Residue replacements in a minibinder against a bacterial DUF2237 protein

The target is a bacterial DUF2237 domain-containing protein: MKQNLLGEPLQTCSHMPLTGFYRDGLCRTDEHDRGRHVVCAQMTEHFLDFSKAQGNDLSTPIQPHFPGLKPGDFWCLCALRWIEAYQAGLAPKIRFAATDQALLQYIDMASLRPYALDIN

The starting design is a 68-residue minibinder: SEEERRELFEELVELLIEGARKHRPDLSEEEIREMAEERAENLLEYSPEFLDDPEAREAVVEVFFIVQ

In silico complex, binder last:
């Protein structure tokens, strides 16, 4: 079983919108997932605008069945896309329980902690 | 029904294989089939409403390969 940033079993990020590399709602990864879709992040307007400007457009609808992500939605972001936003000061907050610990291969816990939605 | 679900599963798998051949030429046919089968199963479980509309079935490929 995949482990989250808390060292516990990975929890579901979101089924509505349905997210994850395999569209099972889990921010899990494997050797086929080049993007490392491991970061369960809560969308903000600023991040969605930034991500669109950087070539990762998550907000424009793809009709008829992808209405675009809205502020408040959870999505499994690619690790490097989250880090790009972090470096720009625009990274969204993260649900640690639904984020795969593989993210620690890219950035340390001390840098992540201010972005946690779900730690004390 | 189970037969309708099986027929939809096979249609989704074929669409996802076709999309993966175009967008992931780095993967072998075996890897593509395995990935497509898992994705099709998850769509049937979590988003069956996509499956009533032929345009929605085609859009599933675009959503998987464009929306990252």
């Amino acid at each position: 079983m995949k482990q989250n940033l808390l060292g516990e079993p990975l929890q579901t990020c979101s089924h509505m919108p349905l997210t994850g590399f395999y569209r099972d709602g889990l921010c899990r990864t494997d050797e086929h997932d080049r993007g490392r879709h491991v970061v369960c992040a809560q969308m903000t307007e600023h991040f969605l605008d930034f991500s669109k400007a950087q070539g990762n457009d998550l907000s424009t609808p793809i009709q008829p069945h992808f209405p675009g992500l809205k502020p408040g939605d959870f999505w499994c972001l690619c690790a490097l896309r989250w880090i790009e936003a972090y470096q720009a000061g625009l990274a969204p907050k993260i649900r640690f329980a639904a984020t795969d610990q593989a993210l620690l291969q890219y950035i340390d816990m001390a840098s992540l902690r201010p972005y946690a939605l779900d730690i004390n | 029904s189970e037969e309708e679900r099986r027929e939809l599963f096979e249609e989704l798998v074929e669409l996802l294989i076709e999309g993966a051949r175009k967008h992931r030429p780095d993967l072998s046919e075996e890897e593509i089939r395995e990935m497509a089968e898992e994705r099709a199963e998850n769509l049937l479980e979590y988003s069956p409403e996509f499956l009533d509309d032929p345009e929605a079935r085609e859009a599933v490929v675009e959503v998987f390969f464009i929306v990252q």

The site is mostly loops. The binder's second helix lies against target F21, Y22, R23 and D24, with H15, L18 and H32 nearby. Its fourth helix and tail meet target I62, H65, F66, W75 and H37. Below, replaced positions belong to the binder, and the residues they contact belong to the target.

All structures and binding outcomes here are computed predictions, not measurements. Each candidate modifies the running best, initially the starting design, and is compared with it.

1. E to N at position 31 comes with V to D at position 63. The glutamate rests against H32, while the valine contacts F66 and hydrogen-bonds to R23 through its backbone. The variant is thought to leave this binder far less able to bind the target. No reliable pose emerges. A charge beside F66 may be costly, but the replacements cannot be separated.

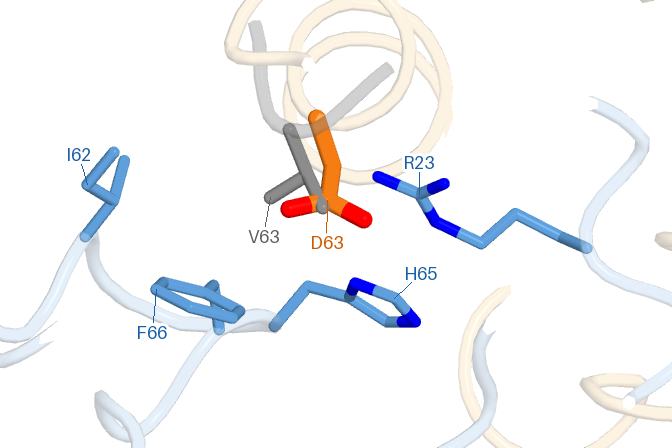
V to D at position 63 near target R23, I62, H65 and F66, with the old side chain gray, the new one orange and target residues blue. Here and below, any dashes link polar atoms that lie close in one sampled model; the text follows the consensus of the predictions, so the two can differ.

2. R to L at position 39 joins V to Y at position 67. The arginine hydrogen-bonds to the F21 backbone and leans on Y22; the valine contacts I62, F66 and W75. In a word, the prediction is neutral, so the running best stays. Leucine meets Y22 and R23, while tyrosine gives up F66 but reaches L58 and the G68 backbone. Gains and losses may cancel.

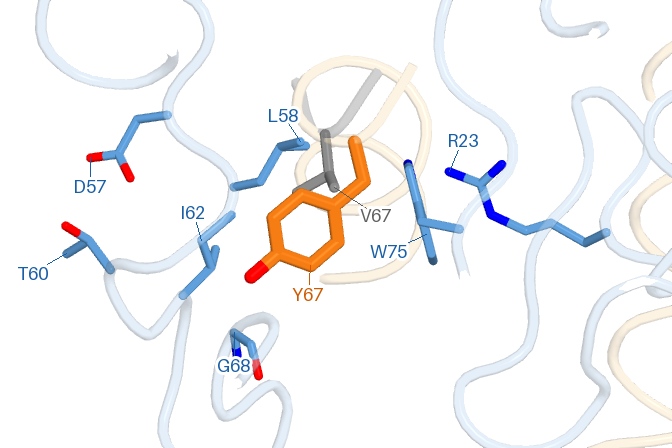
V to Y at position 67, with target R23, L58, I62, G68 and W75.

3. Y to Q at position 46 accompanies F to V at position 50. The tyrosine lies across H15, L18 and D24, and the phenylalanine against H65. Benchmarked against the running best, the variant ranks far lower for predicted binding. Glutamine hydrogen-bonds to H15 and keeps L18 but loses D24; valine still reaches H65. One polar bond probably cannot repay the lost aromatic surface.

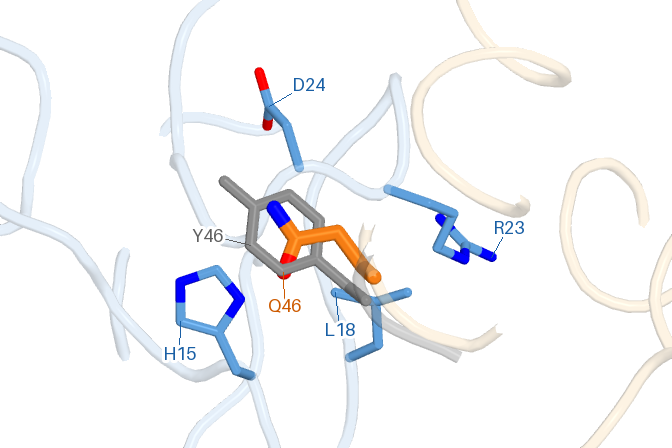
Y to Q at position 46, with target H15, L18, R23 and D24.

4. F to Q at position 64 replaces a ring that lies against R23. This binder is expected to bind the target far less avidly than the running best. The model cannot place it with confidence. Since this is the only replacement, the nonpolar ring appears important, whether for covering the arginine or for supporting the binder's own fold.

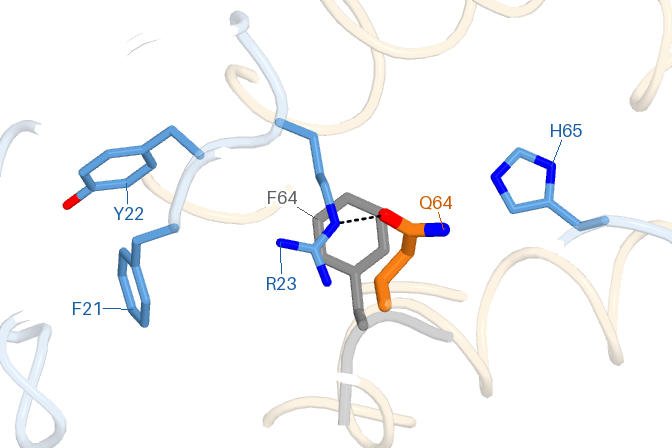
F to Q at position 64, with target F21, Y22, R23 and H65.

5. This candidate makes Y to I at position 46, F to Y at position 50 and E to D at position 62. The originals touch the H15/L18/D24 patch, H65 and I62, respectively. The set is a large predicted loss for binding. With no dependable pose, the cause is unclear, although position 46 again loses its ring.

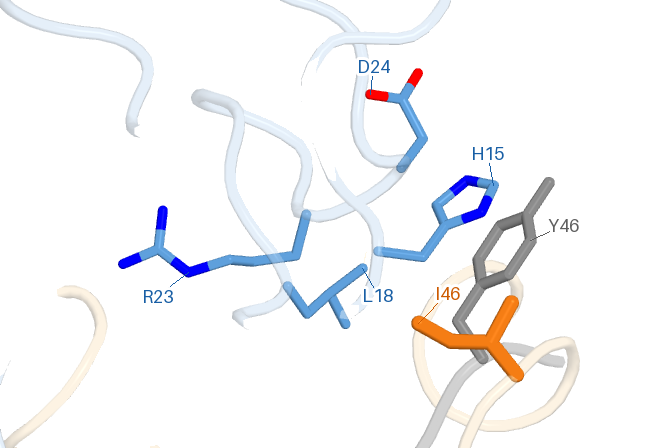
Y to I at position 46, laid onto the earlier design's pose, with target H15, L18, R23 and D24.

6. R to Y at position 39, beside F21 and Y22, is paired with V to A at position 63, beside F66 and R23. Following these replacements, the target is predicted to be bound worse than by the running best. Tyrosine preserves the arginine's contacts, but alanine only grazes R23 and H65. Losing the F66 contact is a plausible cause.

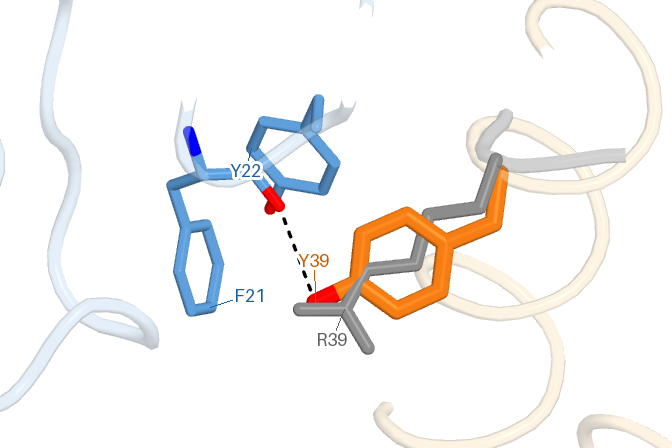
R to Y at position 39, with target F21 and Y22.

7. V to M at position 63 and F to Y at position 64 alter neighbours that contact F66 and R23. The pair is thought to leave the binder far less able to bind. The resulting pose is too uncertain to read. Both side chains grow, so crowding is possible.

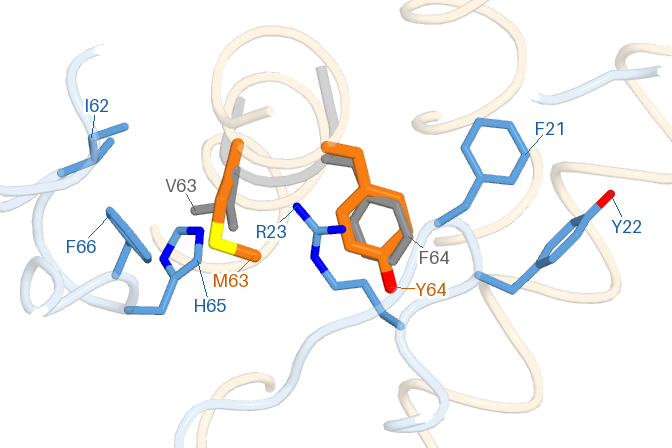
V to M at position 63 and F to Y at position 64, with target F21, Y22, R23, I62, H65 and F66.

8. Here the replacements are L to A at position 27, E to K at position 31 and F to N at position 64. The leucine skims H32, the glutamate rests on it, and the phenylalanine covers R23. Summed up, the prediction is much worse. No trustworthy complex forms. An amide at position 64 echoes candidate 4, though the other replacements may contribute.

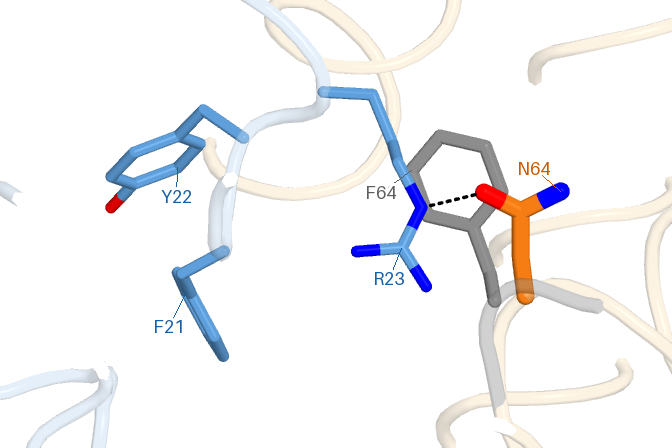
F to N at position 64, with target F21, Y22 and R23.

9. R to M at position 39 comes with F to L at position 50. The arginine contacts F21 and Y22, and the phenylalanine H65. The variant ranks higher for predicted binding and becomes the running best. Methionine keeps Y22 without the hydrogen bond to F21, leucine keeps H65, and binder F64 gains a backbone hydrogen bond to R23. Removing a positive charge near R23 may help, but neither replacement is tested alone.

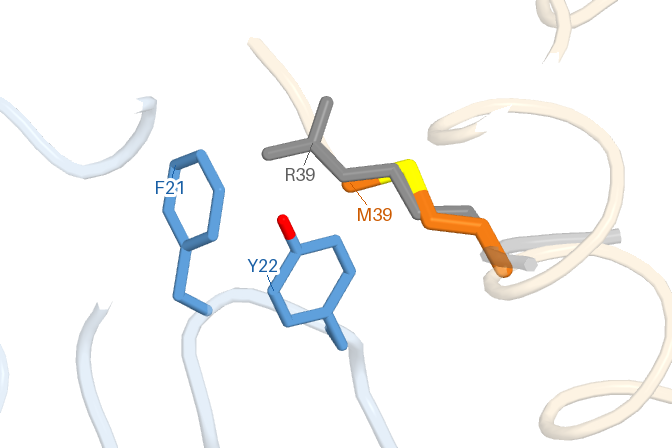
R to M at position 39, with target F21 and Y22.

10. This candidate combines M to L at position 35, E to H at position 38 and V to L at position 67. The methionine contacts F21 and Y22, the glutamate forms a salt bridge with R28, and the valine meets F66, W75 and R23. It is expected to bind far less avidly than the running best. Both leucines keep nonpolar contacts, but the salt bridge goes, as does the backbone bond from position 67 to R23. Binder Q68 shifts from H37 toward N56 and C78. These lost polar anchors may explain the drop.

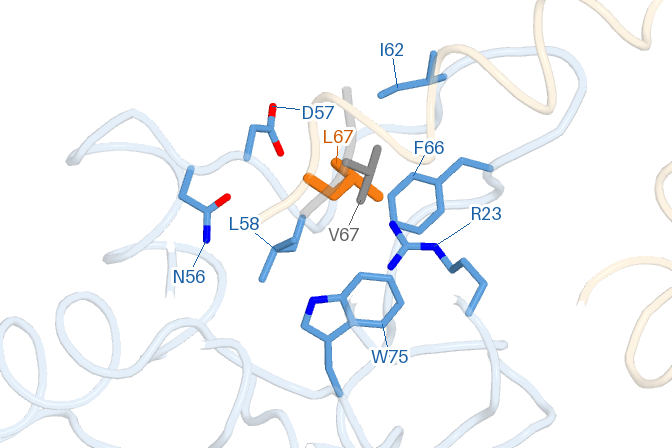
V to L at position 67, with target R23, N56, L58, F66 and W75.

11. M to R at position 39 is tried with S to Q at position 47 and E to K at position 58. The methionine touches Y22, the serine brushes H15 and L18, and the glutamate has no lasting partner. Together they are a predicted loss for binding. Arginine regains its bond to F21 and glutamine reaches L18, but binder F64 loses its backbone bond to R23. This mirrors candidate 9, suggesting that methionine suits position 39 better.

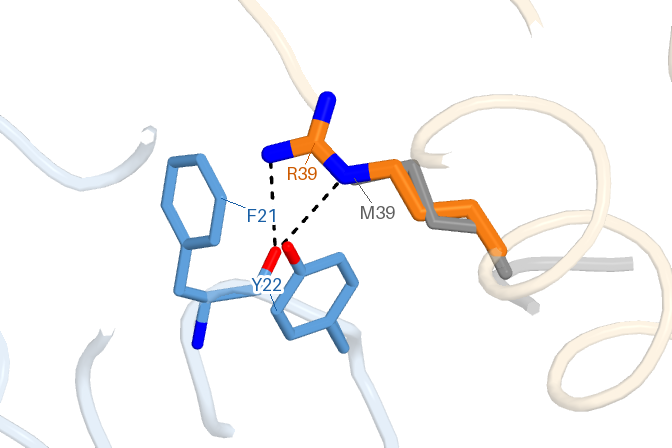
M to R at position 39, with target F21 and Y22.

12. F to Y at position 64, now alone, adds a hydroxyl to the ring against R23. The target should then be bound worse than by the running best, according to the model. The R23 contacts survive, but binder L50 loses H65 and binder A59 loses P64. The hydroxyl may nudge the binder away from that loop.

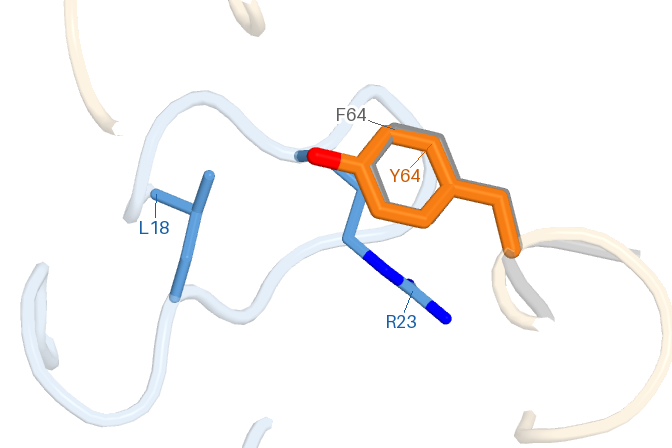
F to Y at position 64, with target L18 and R23.

13. A to S at position 56 changes a residue in faint contact with P64 and H65. The variant is thought to leave the binder about as able to bind, and is not kept. Serine hydrogen-bonds to H65, perhaps merely repaying the cost of displacing water.

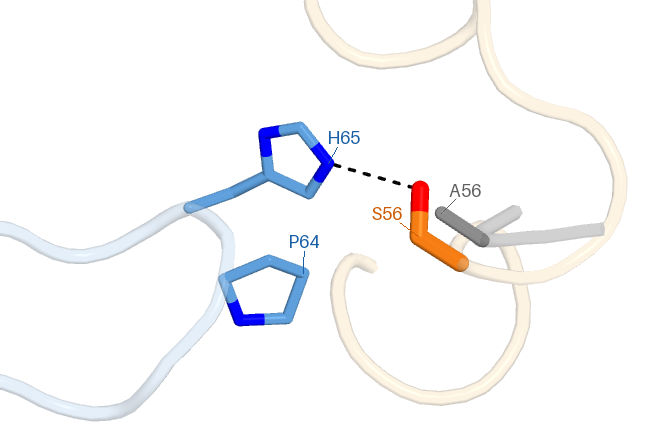
A to S at position 56, with target P64 and H65.

14. M to V at position 35 shortens a side chain lying on F21 and Y22. In a word, the prediction is better, and this becomes the running best. Valine contacts Y22 and H32. Its compact, branched shape probably fits between these rings with less flexibility to give up.

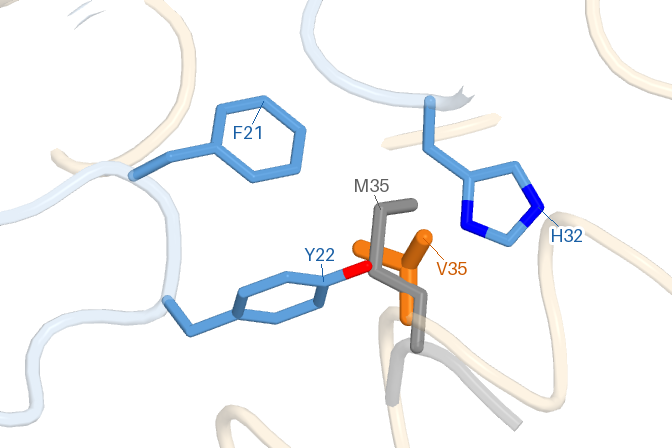
M to V at position 35, with target F21, Y22 and H32.

15. R to M at position 24 joins E to K at position 41 and A to S at position 56. The arginine hydrogen-bonds to the H32 backbone but sits near positively charged R34; the glutamate has no regular partner, and the alanine grazes P64. Against the running best, the variant ranks higher for predicted binding, and all three replacements carry forward. Methionine settles against F21, lysine stays unengaged, and serine bonds to H65. Trading repulsion for nonpolar contact is a likely reason, though it is not isolated.

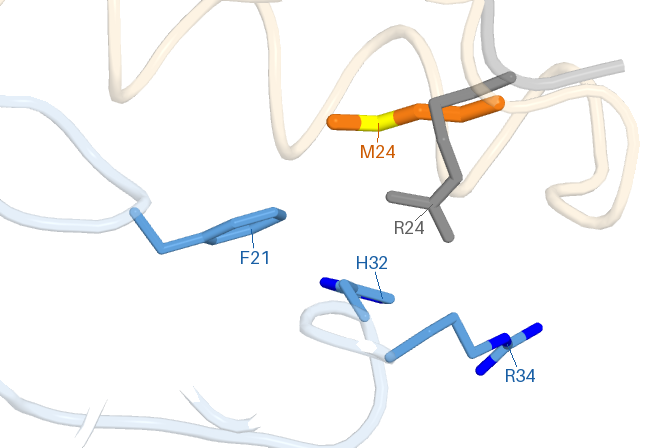
R to M at position 24, with target F21, H32 and R34.

16. The replacements are E to R at position 34, I to M at position 66 and Q to K at position 68. The glutamate hydrogen-bonds to H32, the isoleucine touches I62, and the glutamine hydrogen-bonds to H37. This binder is expected to bind less avidly than the running best. Methionine retains I62, but arginine finds no stable partner and lysine makes only glancing contacts. Losing the bonds to both histidines probably matters.

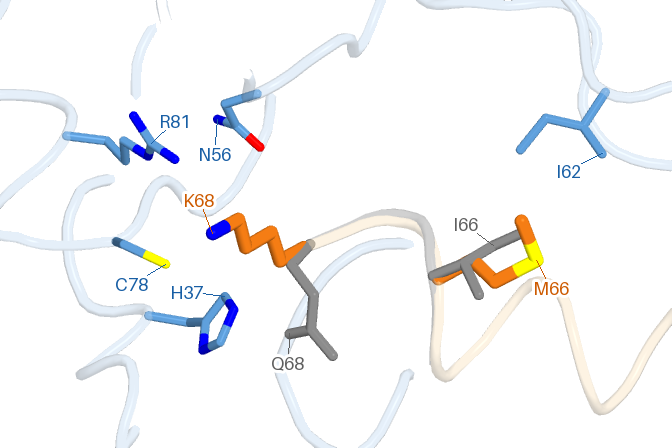
Q to K at position 68 and I to M at position 66, with target H37, N56, I62, C78 and R81.

17. V to G at position 60 removes a side chain resting against H65. It is a predicted loss for binding. Glycine hardly reaches P64 or H65, and new contacts from binder L43, S56 and F64 evidently do not compensate. Glycine may also loosen the fourth helix.

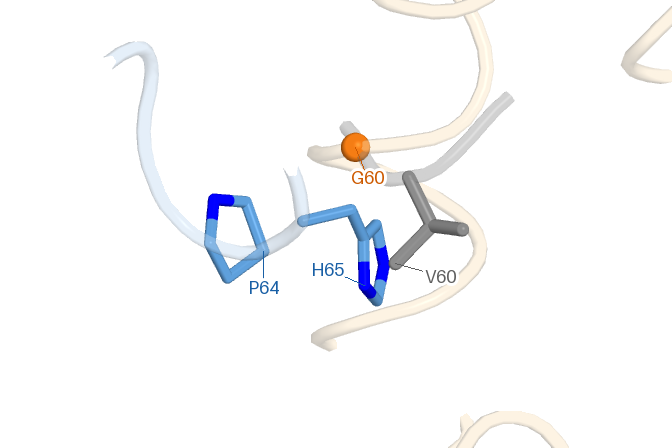
V to G at position 60, with target P64 and H65.

18. E to A at position 34 comes with V to A at position 35 and Q to E at position 68. The originals engage H32, the F21/Y22/H32 cluster and H37, respectively. Following these replacements, the target is predicted to be bound far worse than by the running best. The alanines lose nearly all contact, while the new glutamate leaves H37 for N56, C78 and a salt bridge with R81. That bridge apparently cannot offset the losses.

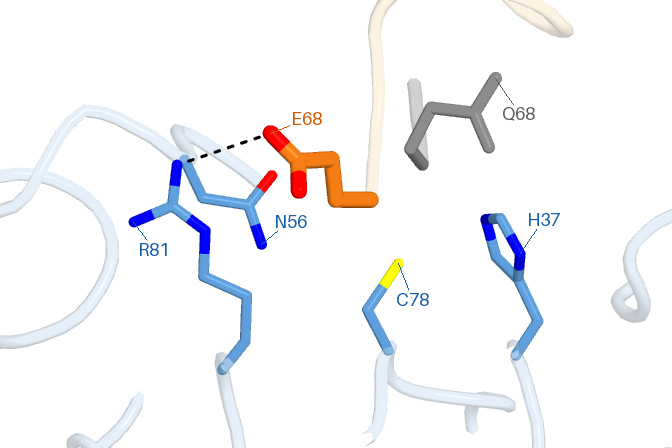
Q to E at position 68, with target H37, N56, C78 and R81.

The overall best is candidate 15, predicted to bind far better than the start and with a confidently modelled interface: SEEERRELFEELVELLIEGARKHMPDLSEEEIREVAEEMAKNLLEYSPELLDDPESREAVVEVFFIVQ

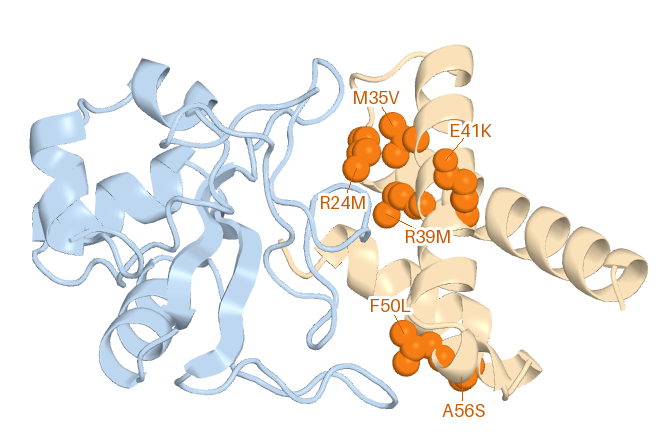
The final complex, with the target pale blue, the binder pale orange and side chains that differ from the start as orange spheres.

The predictions favor nonpolar side chains around target F21 and Y22: valine at binder position 35 and, on evidence from combined replacements, methionine at 24 and 39. They favor phenylalanine at 64 against target R23, and valine at 60 against target H65. Less directly, they support binder Y46 over target H15 and L18, L50 by target H65, and V63 and V67 by target F66.

Polar partners appear worth keeping: binder E34 for target H32, E38 for target R28 and Q68 for target H37. The predictions disfavor an amide or added hydroxyl at position 64 and glycine at 60, and hint against arginine at 24 or 39, near the target's own arginines. An extra hydrogen bond alone, as at position 56, need not improve predicted binding.